The binder covers a patch of a bacterial YbaK/aminoacyl-tRNA synthetase-associated domain-containing protein where loops meet strands and helices. This surface offers aromatic rings, backbone groups available for hydrogen bonding, and charges of both signs. The binder is a nanobody (VHH). All structures and changes in binding described here are computed, not measured.

Target sequence: MTQRMGKEEVIAFLHDGGCEFEIVEHEAVFTMEGMEALNLPFGEEVVKNLFLRDDKKRNYYLVVMPEDKPANLKELRTKLEARPLRFASEDDLAQYLGLRGGAVSPFGVLNDEDAAVQVVFDEELRGYRGLGVHPNDNTATLHVALDDMVRIIESHGNSMRFVELSRPEPEE

Starting binder: EVQLVESGGGLVQPGRSLTLSCAASGFTFSLKPSGWYRQAPGKQRELVAAILDDKTIYADSVKGRFTISRDNAKNSIYLQMNSLRPEDTALYYCAAWQSLGEPQYWGQGTQVTVSS

Folding the sequences together gives this model.
Amino acid sequence: MTQRMGKEEVIAFLHDGGCEFEIVEHEAVFTMEGMEALNLPFGEEVVKNLFLRDDKKRNYYLVVMPEDKPANLKELRTKLEARPLRFASEDDLAQYLGLRGGAVSPFGVLNDEDAAVQVVFDEELRGYRGLGVHPNDNTATLHVALDDMVRIIESHGNSMRFVELSRPEPEE
Amino acid sequence: EVQLVESGGGLVQPGRSLTLSCAASGFTFSLKPSGWYRQAPGKQRELVAAILDDKTIYADSVKGRFTISRDNAKNSIYLQMNSLRPEDTALYYCAAWQSLGEPQYWGQGTQVTVSS
């Protein structure tokens, strides 16, 4: 793989693959408040993308989950039957996914030359019409069907699974 | 072994200024979205200011009074707080994140108290 898949490359990839998608281009967004202010037509389906690793730096996970669901790394550890988890470093993001913080996306797997990253989807996402995700760049947001995303990840060769992640009790 | 170390909090009179500092080890601020949150007693933790590259974002309640900045050589971010008001009283946390809505690293917090 000699070319990093960035914004234009991801968009072209989707066109070439015949994937239907919606796109909104915008100023760089790097806070949830900024994302909400965009008033995206699919804003309720924007997802959270967590790039995690185990404590021995042997396994790397990209977890895709509802934006409004708090991450629980202890629950994830248990359900993935993993070693203790923590966020992967900025160097790991660049090395495995060709990404920067603020632009984490499942399309980062297109940069994962060895298909080393394990992708984990929250079961709740099966109810979404599509997933709001960046095209590896925080100046645009795509809306892409889950089935297309799964096919892309599987075709690239990364392992992939669905896990049911809990929501905390309401009212703190 | 990431660490964020805040400093600069304290007790000040309304209308005065403070500068908060946050030094990082174990990662590089210049490559991550980062910023400051605060939590007043009985309130939810809220974003105050954030920075990524040359872009900055501020909560409406602090626009024009607070300025976030980053010093890459010292691997630190700062919050210059001018024209402080009693409602700015809170525990201020330095944070950095890779994913929106899920801050990855937090400092221990530094208390800012604005009162006569």
């Amino acid at each position: 793989m000699t070319q990093r898949m960035g914004k234009e490359e991801v968009i072209a990839f989707l066109h070439d693959g015949g994937c239907e998608f919606e796109i909104v281009e915008h100023e760089a967004v790097f806070t949830m408040e900024g994302m909400e202010a965009l008033n995206l037509p699919f804003g309720e389906e924007v997802v959270k993308n967590l790039f995690l690793r185990d404590d021995k730096k042997r396994n790397y996970y990209l977890v895709v989950m509802p934006e409004d669901k708090p991450a629980n790394l202890k629950e994830l550890r248990t359900k993935l039957e993993a070693r203790p988890l923590r966020f992967a470093s900025e160097d790991d993001l660049a090395q495995y996914l060709g990404l920067r913080g603020g632009a984490v996306s499942p399309f980062g797997v297109l940069n994962d030359e060895d298909a080393a990253v394990q992708v984990v989807f929250d079961e709740e996402l099966r109810g979404y019409r599509g997933l709001g995700v960046h095209p590896n760049d925080n100046t645009a947001t795509l809306h892409v069907a889950l089935d297309d995303m799964v096919r892309i990840i599987e075709s690239h060769g990364n392992s992939m699974r669905f896990v049911e992640l809990s929501r905390p009790e309401p009212e703190e | 072994e990431v660490q964020l170390v805040e400093s600069g909090g304290g007790l000040v009179q309304p209308g005065r200024s403070l500068t908060l500092s946050c030094a990082a080890s174990g990662f590089t601020f210049s490559l991550k979205p980062s910023g400051w949150y605060r939590q007043a007693p009985g309130k939810q933790r809220e974003l105050v200011a954030a920075i990524l590259d040359d872009k900055t974002i501020y909560a409406d309640s602090v626009k024009g009074r607070f300025t976030i900045s980053r010093d890459n050589a010292k691997n630190s971010i700062y919050l210059q707080m001018n024209s402080l008001r009693p409602e700015d009283t809170a525990l201020y946390y330095c944070a950095a994140w890779q994913s929106l809505g899920e801050p990855q690293y937090w400092g221990q917090g530094t208390q800012v108290t604005v009162s006569s």

Numbering runs sequentially along each chain, without an antibody scheme. At the start, the binder's CDR2 gathers around target F30, CDR1 reaches target E90, and CDR3 lies against the strands bearing target K48 to F51 and F87. Each candidate is made from the baseline, the best design so far.

## Candidate 1: P33A

With P33A in CDR1, predicted binding drops sharply. Binder P33 rests against target loop residues F30 and G101, whereas the alanine variant cannot be placed reliably on the target. Proline may supply both a nonpolar surface and a backbone restraint that shapes CDR1.

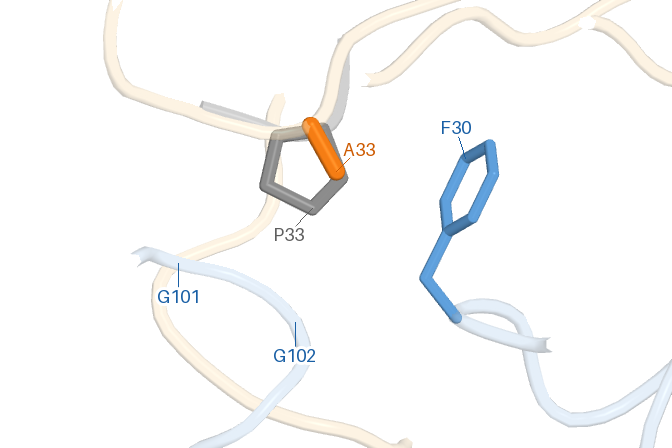
P33A is shown with the old side chain in gray, the new one in orange, and target F30, G101 and G102 in blue. The close-ups each come from a single predicted structure, whose polar contacts are dashed; the text goes by what most predictions agree on, which may be fewer bonds.

## Candidate 2: Q98F/G101V/Y105V

The model suggests that Q98F/G101V/Y105V, all in CDR3, leaves affinity far lower than before. Binder Q98 hydrogen-bonds to the backbone of target F51 and A88, binder G101 grazes target M32 and K48, and binder Y105 has no stable partner. No dependable complex emerges for the variant. Phenylalanine cannot reproduce glutamine's side-chain hydrogen bonds, although the valines may share the blame.

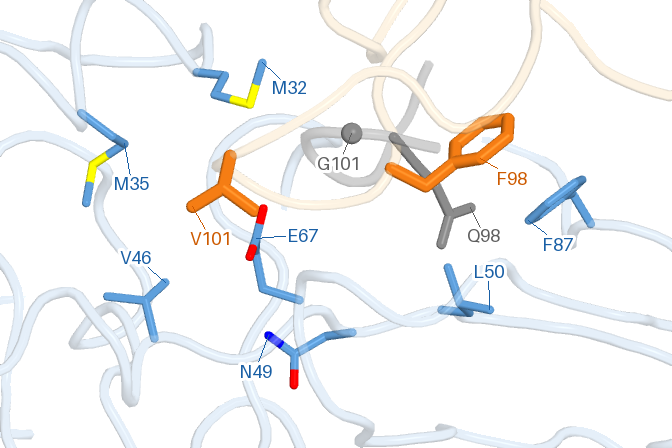
Q98F and G101V appear with target residues including M32, N49, L50 and F87.

## Candidate 3: I51M

In predicted binding, the CDR2 edit I51M puts the binder on par with the baseline. Both side chains merely brush target F30, so the exchange of one aliphatic group for another changes little locally. The salt bridge from binder K55 to target E27 disappears without evident cost. The edit is not kept.

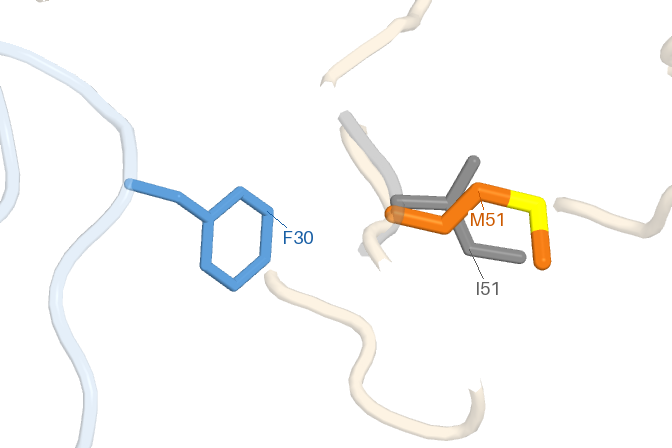
I51M is shown beside target F30.

## Candidate 4: I51W

In the I51W variant, the computed interaction is greatly weakened. Tryptophan finds no lasting target contact, and the binder shifts. Binder L31, L47 and A50 lose their respective contacts with target E90, T31 and F30, and new CDR3 contacts do not compensate. Since methionine is tolerated here, the bulky, rigid ring is the likely problem.

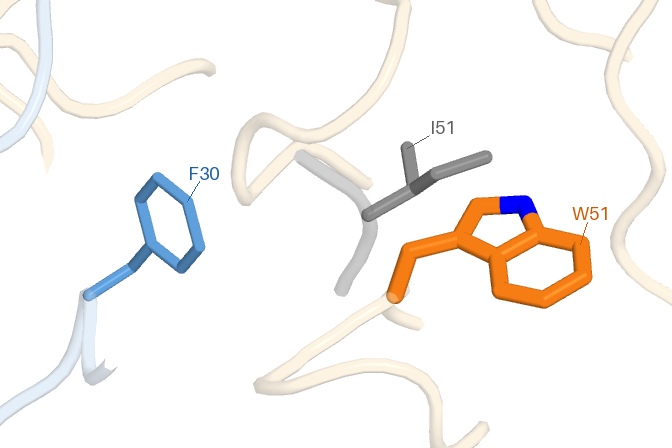
I51W is shown beside target F30.

## Candidate 5: L52I/Q104L

Given L52I/Q104L, modelled binding falls steeply. In the baseline, binder L52 in CDR2 lies against target F30, and binder Q104 in CDR3 against target F87. The variant has no convincing bound arrangement. Altered branching beside one ring or loss of an amide beside the other could be responsible, but the effects cannot be separated.

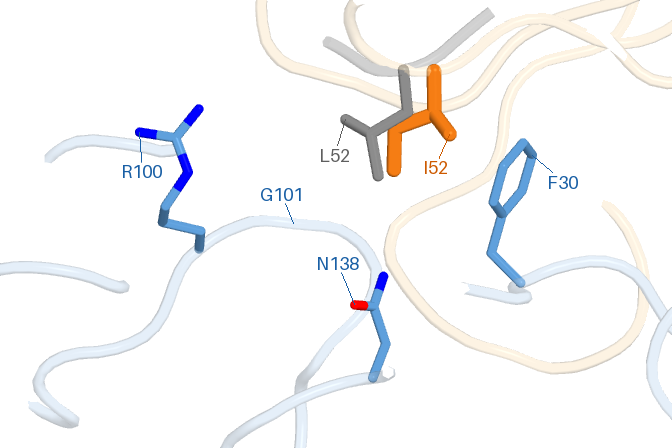
L52I appears with target F30, R100, G101 and N138.

## Candidate 6: T28Y/S99M

The model puts affinity far lower after T28Y/S99M. Binder position 28 in CDR1 makes no steady contact in either form. In CDR3, S99 hydrogen-bonds to the backbone of target N49, while methionine instead presses against target K48, N49, L50 and V104. Binder L31 and E102 also lose packing. Added bulk may be a poor substitute for a polar bond here, though T28Y could contribute.

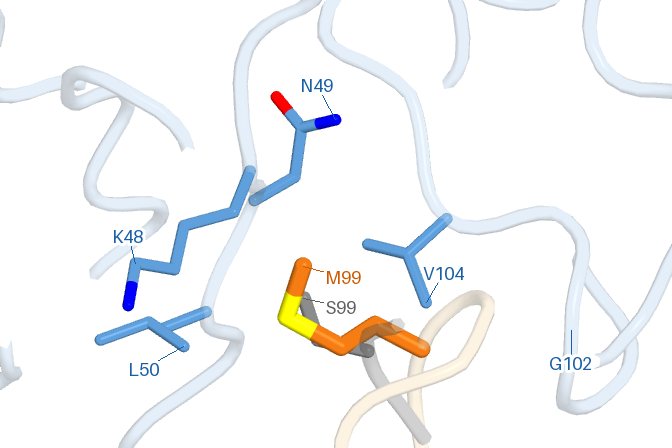
S99M is drawn among target K48, N49, L50, G102 and V104.

## Candidate 7: S99D

S99D is predicted to make the binder superior to the baseline. Aspartate trades serine's bond to target N49 for hydrogen bonds to the backbone of target A103 and V104, and nestles against V104. A short carboxylate plausibly suits the backbone NH groups of this loop. Binder W97 gains contact with target T31, while binder K55 loses its salt bridge and E102 some packing. S99D is carried forward.

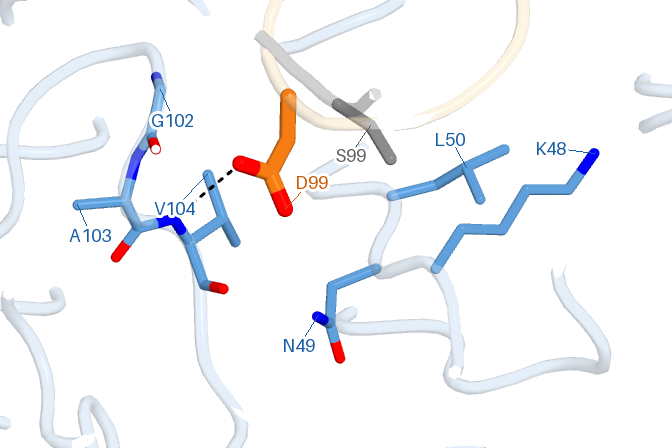
S99D appears with target residues including N49, A103 and V104.

## Candidate 8: K32R/D53W/E102D

In the K32R/D53W/E102D variant, the predicted interaction is much weaker. Each edit alters a salt bridge in a different CDR: binder K32 to target E90, binder D53 to target R100, and binder E102 to target K48. The model cannot position the variant with confidence. Tryptophan removes a charge and the other edits change a charge's reach, so any of them could matter.

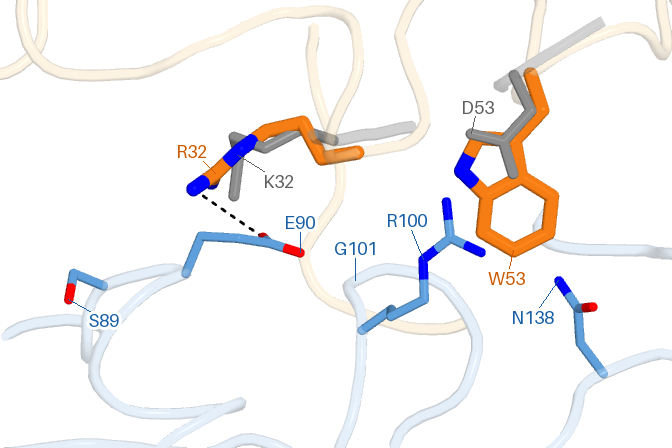
K32R and D53W are shown with target S89, E90, R100, G101 and N138.

## Candidate 9: L31R/P33S/D99L

With L31R/P33S/D99L, computed binding drops heavily. The baseline sets binder L31 against target E90, binder P33 against target F30 and G101, and binder D99 against the target loop at A103 and V104. No reliable complex remains to inspect. Leucine cannot make aspartate's side-chain hydrogen bonds, and removing the proline echoes P33A, but no single cause is established.

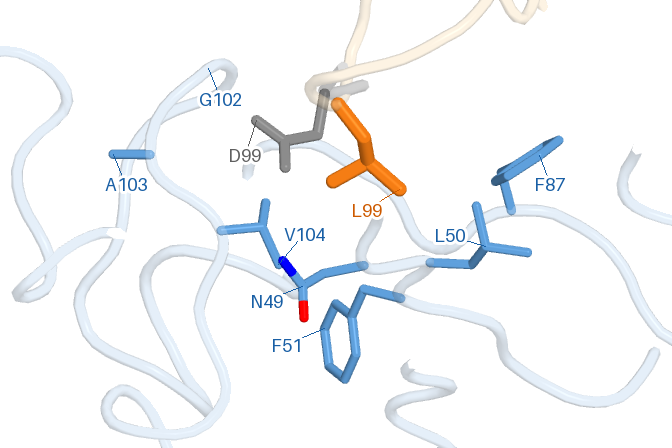
D99L appears with target residues including N49, F51, A103 and V104.

## Candidate 10: Q98Y

The model suggests that Q98Y leaves affinity far below the baseline. Tyrosine retains hydrogen bonds with target A88 and G102, but loses the bond to target F51 and the packing against target F51, F87 and L93. Next door, binder D99 exchanges its bonds to target A103 and V104 for one to N49. An aromatic ring probably fits poorly in glutamine's place, consistent with the candidate containing Q98F.

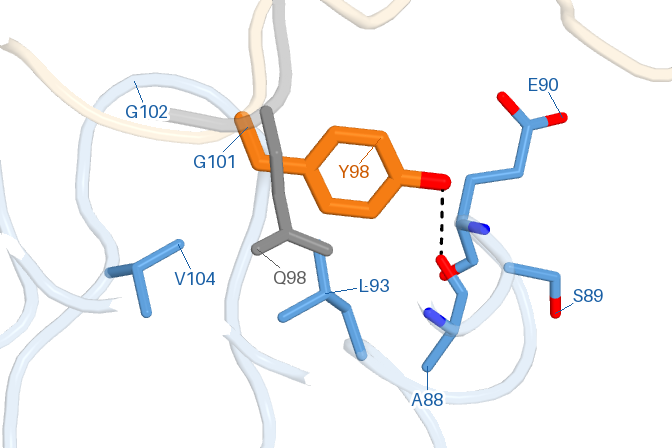
Q98Y is shown with target residues including A88, L93, G102 and V104.

## Candidate 11: K55F

In predicted binding, K55F makes the binder far inferior to the baseline. This CDR2 lysine leans on target F30, and with phenylalanine the binder's placement becomes uncertain. The baseline already lacks the salt bridge to target E27, so the contacts do not readily explain so large a loss.

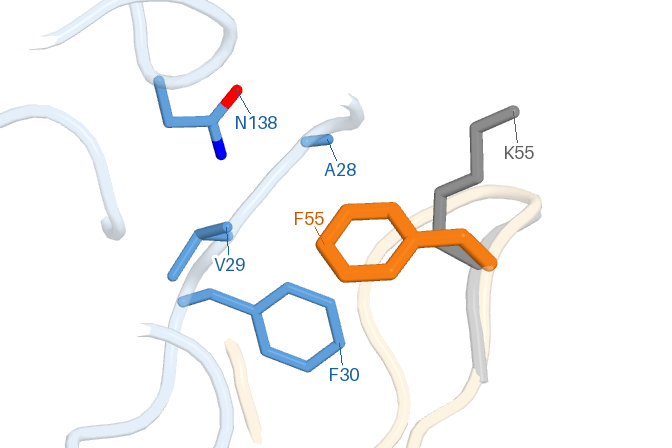
K55F is laid onto the earlier design's pose beside target A28, V29, F30 and N138.

## Candidate 12: S30T/D99E/G101R

In the S30T/D99E/G101R variant, the modelled interaction is weakened. Binder position 30 in CDR1 loses a glancing contact with target R100. Binder E99 bonds to the backbone of target N49 instead of A103 and V104, while binder R101 gains packing and a salt bridge to target E67. Glutamate may be too long for aspartate's site, though its effect is not isolated. The baseline still carries only S99D.

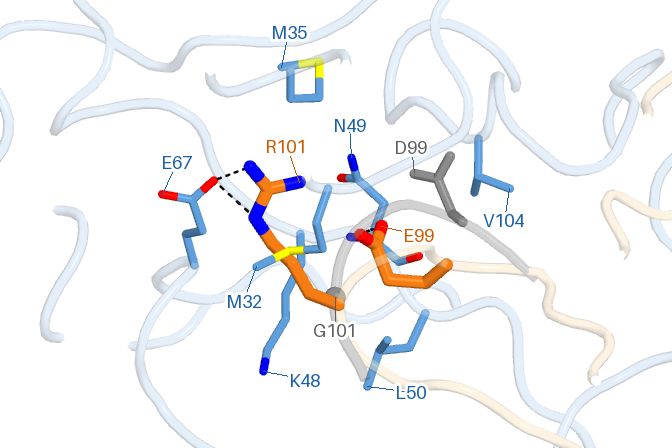
D99E and G101R appear with target residues including M32, K48, N49 and E67.

## Candidate 13: K32G/L100R/Y105R

Given K32G/L100R/Y105R, predicted binding rises. Like the leucine it replaces, binder R100 in CDR3 touches target F30 and T31. It also forms a salt bridge with target E67 and hydrogen-bonds to target H134 and the V47 backbone. Arginine's aliphatic stem and charged tip seem suited to this mixed site.

K32G removes a salt bridge to target E90, but binder R105 supplies another. All three edits are carried forward, with their individual contributions unresolved.

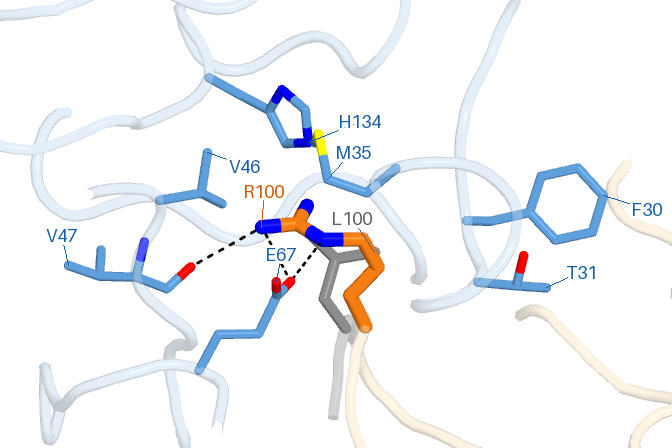
L100R is drawn among target F30, T31, M35, V46, V47, E67 and H134.

## Candidate 14: L52G/D99S

The model suggests that L52G/D99S leaves affinity much lower. Glycine at binder position 52 gives up most of leucine's contact with target F30. Serine at 99 bonds to the backbone of target N49 but loses aspartate's hydrogen bond and packing with target V104. Both losses plausibly count, and the second agrees with the earlier result for S99D alone.

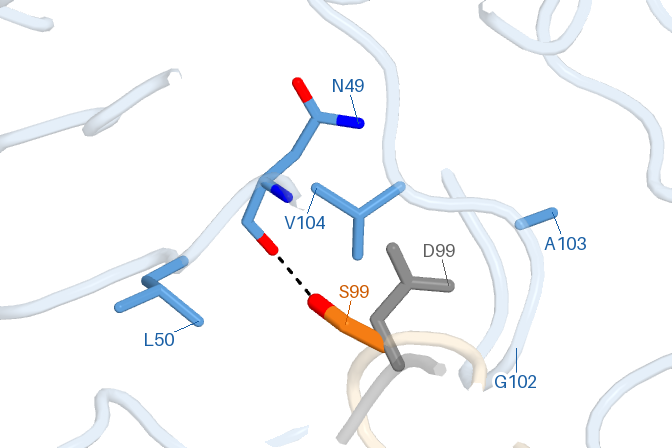
D99S appears with target N49, L50, G102, A103 and V104.

## Candidate 15: F29L/G32K

F29L/G32K, both in CDR1, is expected to bind better than the baseline. Binder position 29 has no persistent target contact before or after. The restored K32 packs and pairs with target E90, as binder R105 gives up that salt bridge. Binder E102 also regains its salt bridge to target K48. Lysine offers the more visible explanation, but L29 could influence the loop's shape. Both edits are kept.

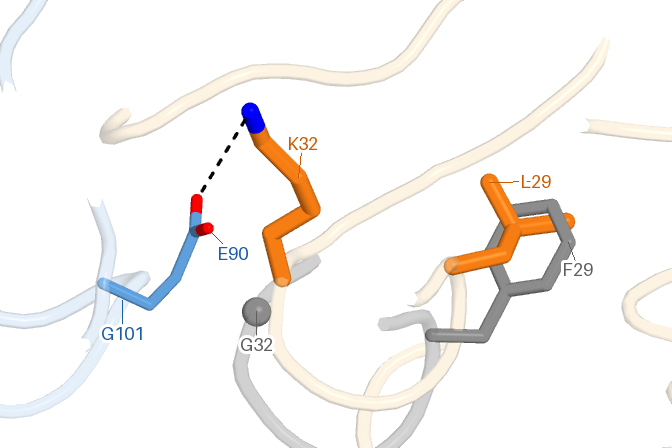
G32K and F29L are shown with target E90 and G101.

## The resulting design

Candidate 15 is the best overall, with far stronger predicted binding than the start and a confidently modelled interface. It differs from the start by F29L/S99D/L100R/Y105R.

Final binder: EVQLVESGGGLVQPGRSLTLSCAASGFTLSLKPSGWYRQAPGKQRELVAAILDDKTIYADSVKGRFTISRDNAKNSIYLQMNSLRPEDTALYYCAAWQDRGEPQRWGQGTQVTVSS

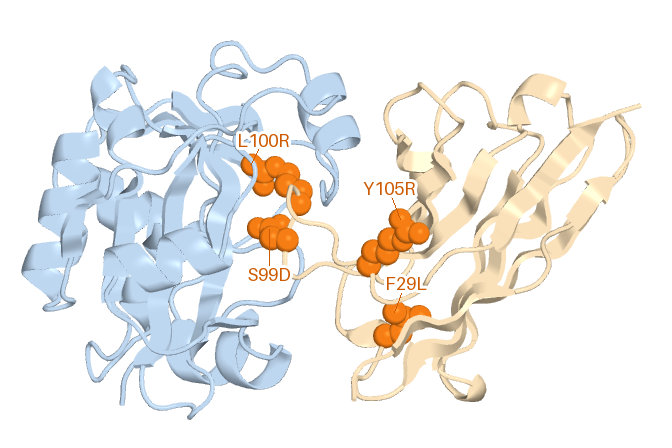
The whole final complex shows the target in pale blue, the binder in pale orange, and side chains that differ from the start as orange spheres.

The predictions favor a binder that surrounds target F30 with nonpolar surface from P33, A50, L52, I57 and the stem of K55. They also favor complementary charges, with binder K32, D53 and E102 facing target E90, R100 and K48, respectively.

In CDR3, the preferred residues are glutamine at 98, to hydrogen-bond to the target backbone, and aspartate at 99, beside target V104. The aspartate has support from a single edit, although its backbone hydrogen bonds do not persist in the final model. Arginine at binder position 100 reaches target E67 and H134, but its support comes from a combined change.

The clearest things to avoid, by these predictions, are alanine in place of binder P33 and aromatic rings at binder positions 51, 55 and 98. Longer side chains at 99 and replacements of L52 also fare poorly, though these are seen only alongside other edits.